Designing a minibinder for an Aspergillus Y3-like protein

The target was an Aspergillus glycan binding protein Y3-like domain-containing protein, possibly just one domain of it.

Target sequence: MYFTGLSVLAVALALPNFALSKPHCESSAVEPWRYEAGRSAAAHGIDKWCNNIAPSRFNAEQEVKICLEVDAGSRNLNLWFKNTNHHKADLSIDYCKSLLKAIVDSCTGVGYDNTNSGWYGRAYSANTCIV

Starting binder: MKRLRIQIPRAQRDAAERAVRRAARRLERLARRAGDRGRVTARILSEDDENVVFEVTLDAPSVDPGQFLKILFQIQPNLTISAVMP

All structures and binding outcomes here were predicted by computer rather than measured.

Step 1 was V84T, in the binder's fourth strand, where valine rested against target C129, I130 and V131. With this replacement applied, binding was predicted to stay flat, so valine stayed. Threonine only grazed target I66, C67 and C129, but binder R5 now leaned on target V131 and binder P77 on target N59, perhaps compensating.

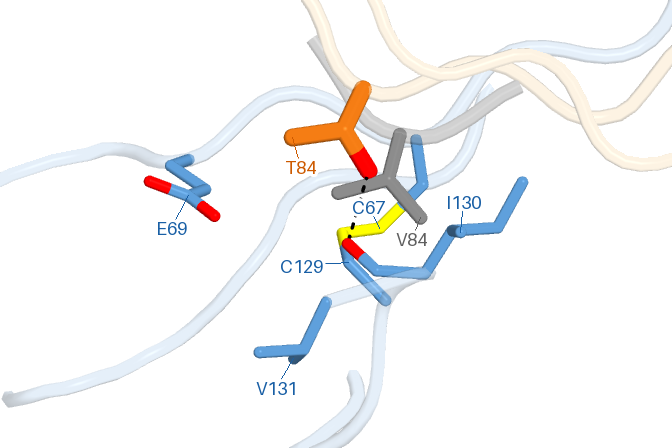
V84T near target C129, I130 and V131, with the old side chain gray, the new one orange and target residues blue. Throughout, dashed lines are the polar contacts of just the one model drawn; a bond that most other predictions lack is treated as absent in the text.

Step 2 tried S82Y+V84F on the same strand. Serine had brushed target K65 and V131, while valine lay against the target's last three residues. Relative to the baseline, the pair lowered predicted affinity and was dropped. No reliable pose emerged, so crowding by the two rings was only a guess.

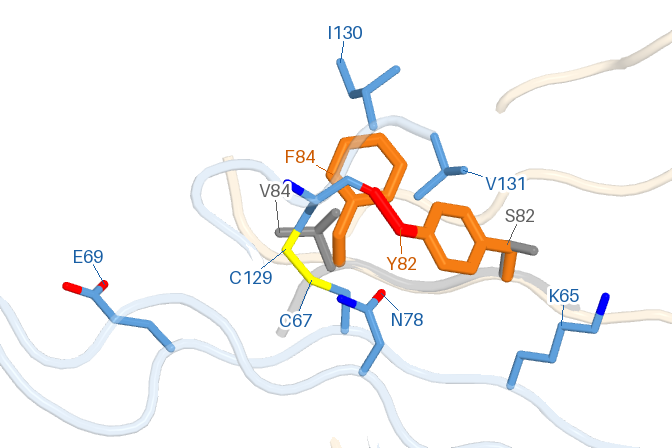
S82Y+V84F beside target K65, C67, E69 and C129 to V131.

Step 3 made N78G in the binder loop before that strand, where asparagine had skimmed target Q62. The variant's affinity was estimated to be higher, and it became the baseline. Glycine made only faint contact with target N59 and Q62, while binder V53 settled against target V131. The local contacts explained little, though glycine's backbone freedom may have eased the loop's fit.

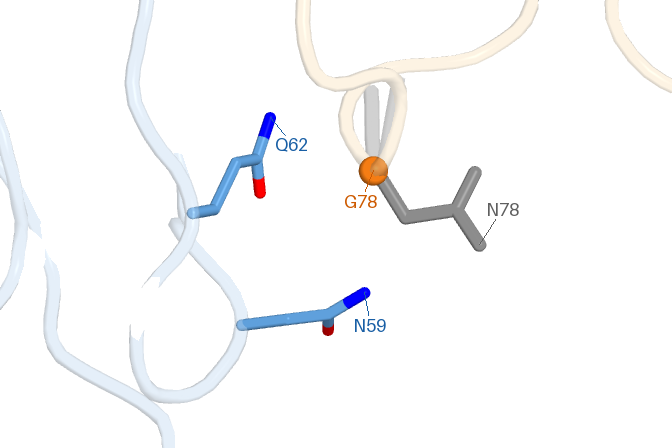
N78G near target N59 and Q62, with the old binder laid onto the new pose.

Step 4 was T80Q+A83P. Binder T80 had lightly touched target Q62 and E63, and binder A83 had formed backbone hydrogen bonds with K65 and C67 on a target strand. The modelled grip was far looser than before, with no dependable pose. Proline lacks the amide hydrogen used in strand pairing, making it a plausible cause, although it was not tested alone.

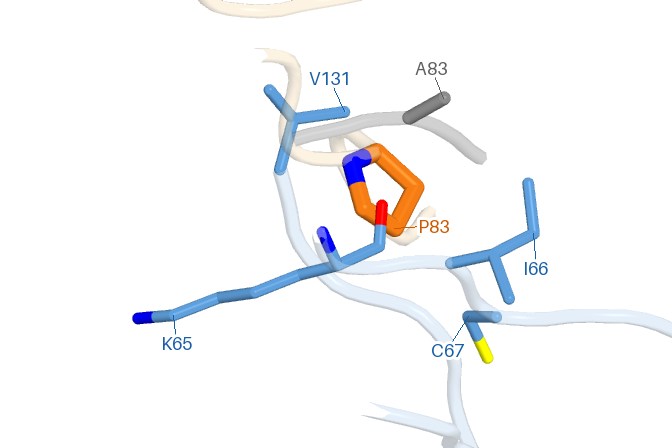
A83P laid onto the earlier pose, beside target K65, I66 and C67.

Step 5 combined K70G+F73W+S82G+A83D. In the binder's second helix, K70 had rested on target N52, and F73 on target I53, S56, F58 and V64. Binder S82 had grazed target K65 and V131, next to the backbone pairing of A83. Here the replacements lowered predicted binding. The pose changed: tryptophan kept phenylalanine's partners, G70 made only glancing contacts, G82 had no steady ones, and D83 traded strand pairing for a salt bridge with target K88. That trade may have been a poor one.

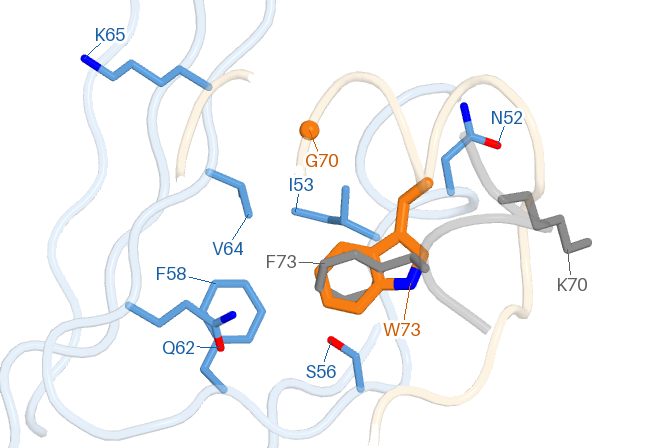
F73W and K70G with target N52, I53, S56, F58 and V64.

Step 6 was F73L+T80N. The binder's phenylalanine had covered target I53, S56, F58 and V64, and its threonine had skimmed target Q62 and E63. Following these replacements, the binder was expected to bind far more tightly, and both were carried forward. Leucine sat against target I53 and V64, and asparagine hydrogen-bonded to the backbone of target E63. Binder D64 gained a bond to target N52, binder K70 gained one to the target A54 backbone, and the bond to target Q62 passed from binder P77 to G78. The added polar contacts probably helped, but neither replacement could be credited alone.

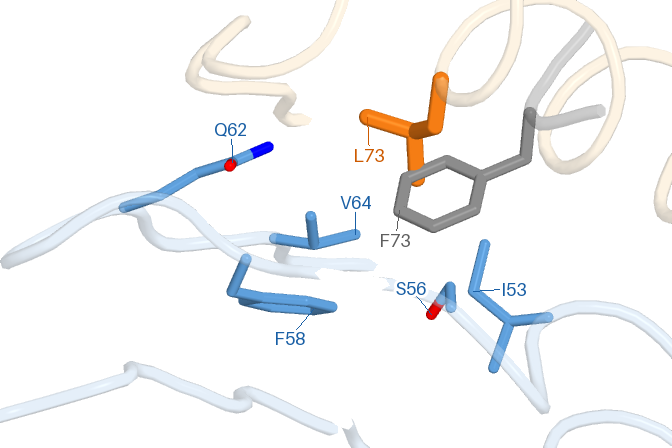
F73L among target I53, S56, F58 and V64.

Step 7 brought L4I+Q67D+L73K+M85L. Binder L4, in the first strand, had no steady target contact, and Q67, in the second helix, brushed target N52. L73 lay on target I53 and V64, while M85 touched target I66 and L68 and paired with the C67 backbone. Against the baseline, the set raised predicted affinity, and all four were kept.

Binder I4 and D67 had no steady target partners, and L85 retained target I66 and C67. K73 lay along target S56 and F58, hydrogen-bonding to S56 and the R57 backbone. Lysine may have suited this partly polar patch by offering a hydrocarbon stem with a donor at its tip. Elsewhere, binder K70 switched its bond to the target N51 backbone, P77 regained target Q62, and S82 met target K65, while binder Q7 and D64 lost their contacts.

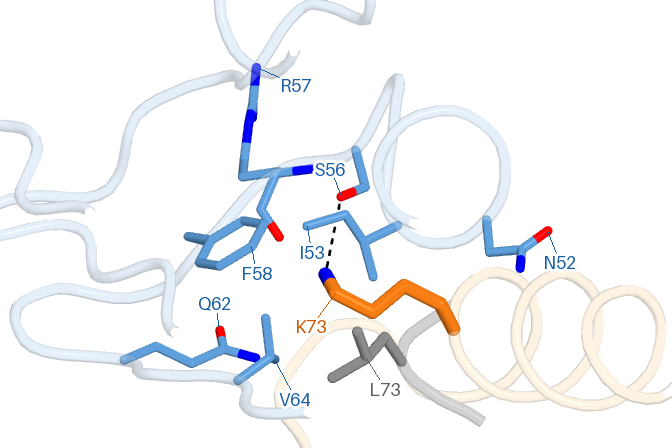
L73K beside target S56, R57, F58 and V64.

Step 8 tried P77A+A83D. The backbone of binder loop residue P77 had bonded to target Q62, and that of A83 to target K65 and C67. The variant's affinity was estimated to be far below the baseline's, and its placement was uncertain. Losing proline may have loosened the loop, and aspartate, charged and a poor strand former, may have disturbed the pairing.

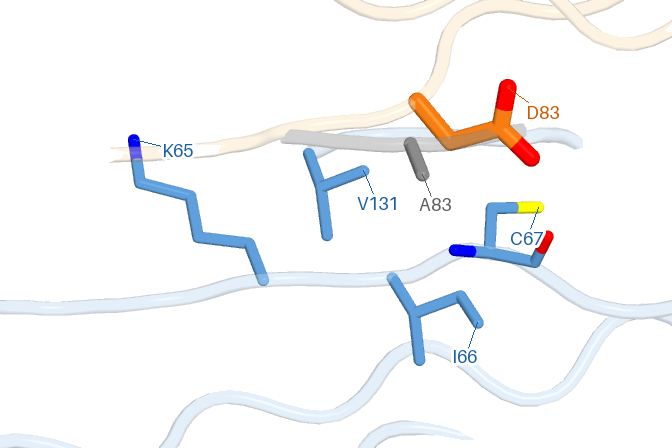
A83D laid onto the earlier pose, near target K65, I66 and C67.

Step 9 was G66A+S82T. Binder G66, in the second helix, had just reached target N52, and S82 had leaned on target K65. The computed grip was much looser than before. Alanine grazed target K48 and N52, and threonine kept K65. Binder D64 gained a salt bridge to target K48 and V84 gained packing with target E69 and V131, but the bonds from binder K70 to target N51 and binder G78 to target Q62 vanished. Even small additions of bulk may have shifted the fit.

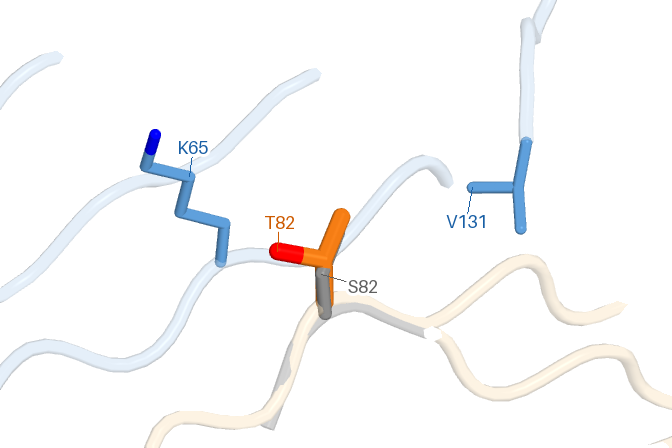
S82T with target K65 and V131.

Step 10 made K73L+L85F, replacing the lysine that engaged target S56, R57 and F58 and the leucine that met target I66 and C67. Here the pair lowered predicted binding. Phenylalanine added packing with target L68 and a backbone bond to E69, and binder L69, I81 and V84 also gained contacts. However, L73 merely brushed target Q62, and binder P77 lost its bond there. The gains apparently did not repay those losses.

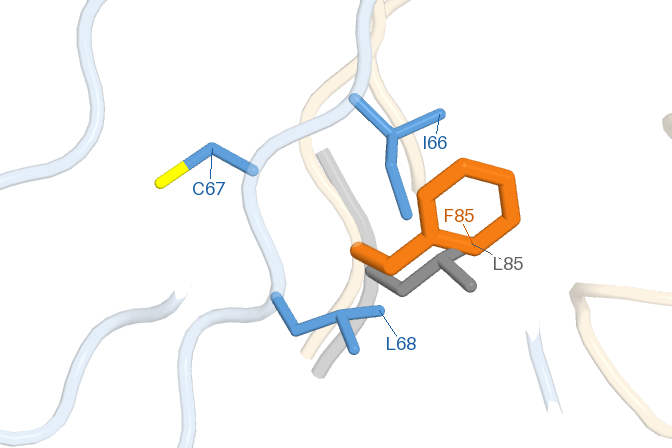
L85F against target I66, C67 and L68.

Step 11 was K70Y alone. This binder lysine had rested on target N52 and hydrogen-bonded to the N51 backbone. With tyrosine in its place, binding was predicted to fall sharply. Y70 found no steady partner, binder G78 lost target Q62, and binder V84 lost target C129. A flexible amine could probably reach backbone oxygens at the end of the target helix in a way the stiff ring could not.

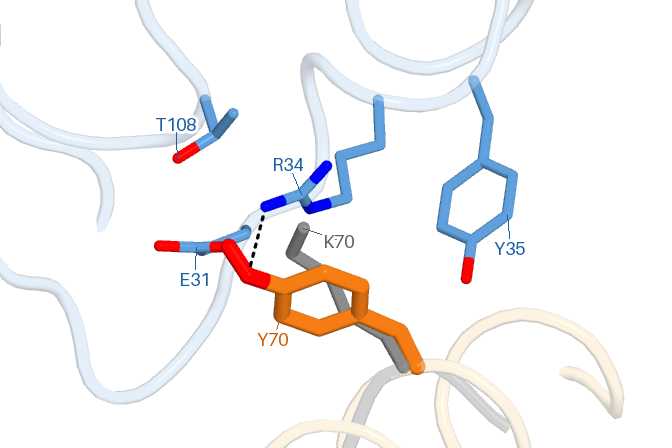
K70Y with target E31, R34, Y35 and T108, the old binder laid onto the new pose.

Step 12 tried L69R+L79D. Binder L69, in the second helix, had lightly touched target W49, N52 and I66, and the backbone of loop residue L79 had bonded to target Q62. Compared with the baseline, the pair greatly lowered predicted affinity and left no trustworthy pose. These leucines may have supported the binder's own packing, where charges would be costly.

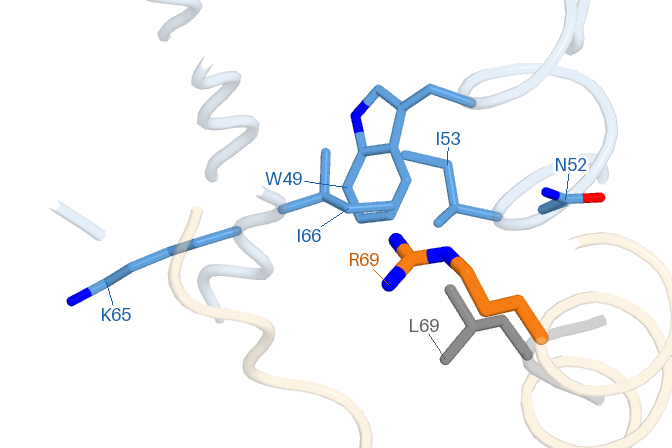
L69R laid onto the earlier pose, near target W49, N52 and I66.

Step 13 combined K73L+G78N+N80T+L85F. Binder K73 had engaged target S56 to F58, G78 had bonded to target Q62, N80 to target E63, and L85 had met target I66 and C67. Affinity was estimated to be far lower than the baseline's. F85 made the same contacts as in step 10 and L73 lay on target V64, but N78 and T80 lost the loop's bonds at those positions. Since the drop exceeded that of step 10, binder G78 and N80 appeared valuable, at least as a pair.

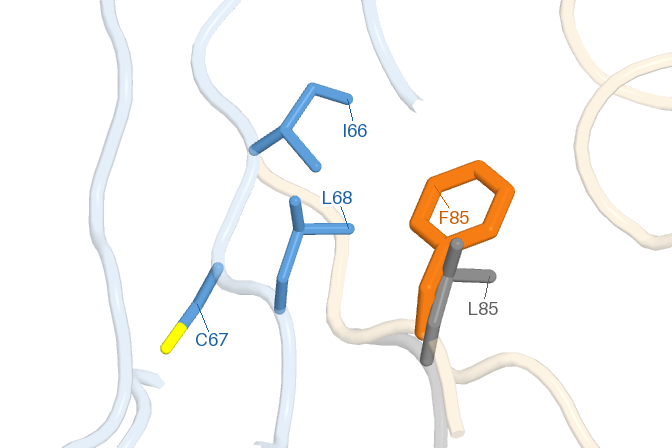
L85F in this combination, beside target I66, C67 and L68.

Step 14 was L69Q+L85N. The first leucine had skimmed target W49, N52 and I66, and the second had covered target I66 while pairing with C67. The modelled grip was far looser than before, with no convincing pose. Polar amides probably made poor substitutes around the hydrophobic target I66.

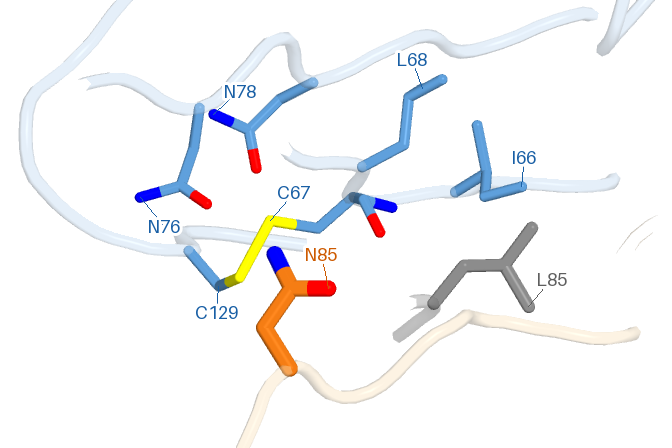
L85N laid onto the earlier pose, near target I66, C67 and L68.

Step 15 made G78L+S82G. The binder's glycine had bonded through its backbone to target Q62, and its serine had leaned on target K65. Here the pair lowered predicted binding steeply, and the binder could not be placed reliably. Leucine may have restricted the loop, while glycine may have made the strand too flexible.

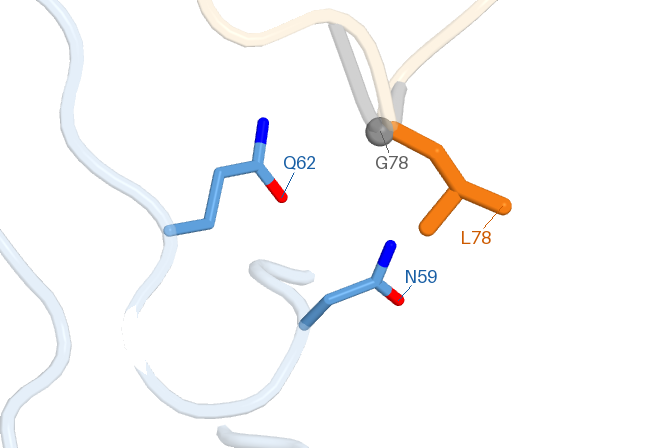
G78L laid onto the earlier pose, beside target N59 and Q62.

Step 16 tried L69F, at the binder leucine that grazed target W49, N52 and I66. Following this replacement, the binder was expected to bind less tightly. The ring pressed against target I53 and V64, and binder Q7 and V84 reached target V131. However, binder K70, G78 and S82 lost their respective contacts with target N51, Q62 and K65, suggesting that the extra bulk nudged the binder out of alignment.

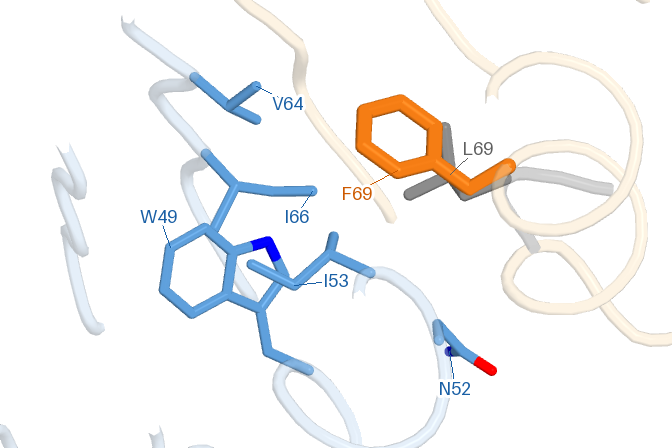
L69F among target W49, N52, I53, V64 and I66.

Step 17 was N80Y+I81L+A83V+V84I. Binder N80 had bonded to target E63, I81 and A83 had paired with the target strand at K65 and C67, and V84 had touched target C129. With these applied, binding was predicted to drop heavily. No reliable pose was available to explain why, though reshaping so much of the pairing segment could have spoiled its fit.

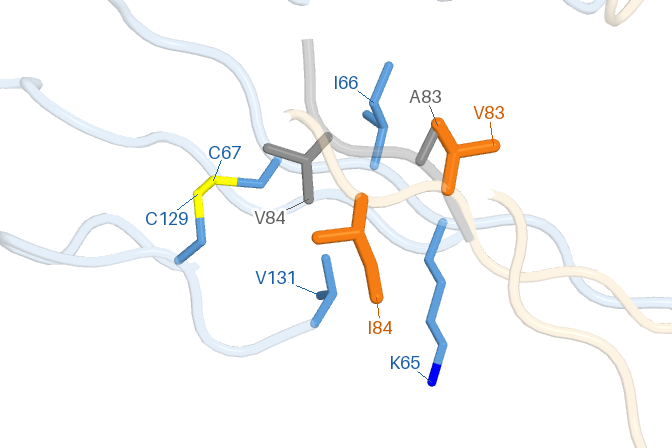
A83V and V84I laid onto the earlier pose, near target K65, C67, C129 and V131.

The best design came from step 7. It carried L4I+Q67D+F73K+N78G+T80N+M85L relative to the start and was predicted to bind far better, with a confidently modelled interface.

Final binder: MKRIRIQIPRAQRDAAERAVRRAARRLERLARRAGDRGRVTARILSEDDENVVFEVTLDAPSVDPGDFLKILKQIQPGLNISAVLP

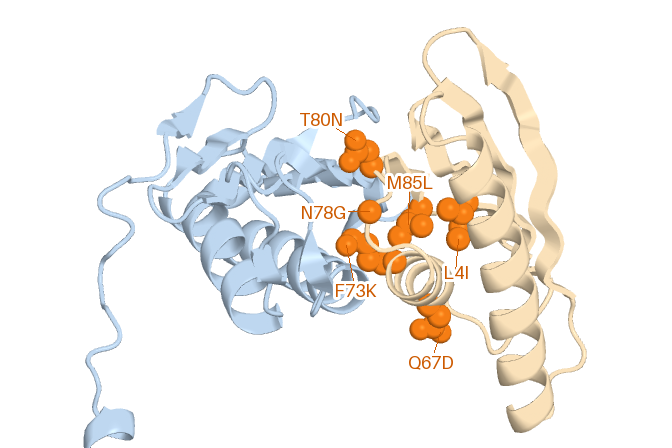
The whole final complex, with the target pale blue, the binder pale orange and side chains that differ from the start as orange spheres.

Overall, the predictions favored a binder that paired with the target strand at K65 and C67 through the backbones of I81, A83 and L85. They preferred small residues at binder 82 and 83, valine or threonine at 84, and leucine at 85 against target I66. In the preceding binder loop, they favored P77, a flexible G78 and L79 bonding to target Q62, with an asparagine at 80 reaching target E63. On the binder helix, the preferred set was a moderately sized leucine at 69, lysine at 70 for target N51 and N52, and lysine at 73 for target S56 to F58.

The clearest things to avoid were phenylalanine at binder 69 and tyrosine at 70, each tested alone. Combined replacements also argued against proline or aspartate at 83, added bulk across 82 to 84, and polar substitutes for the leucines at 69, 79 and 85. Extra packing tended to lower predicted binding when it came at the expense of the helix and loop hydrogen bonds.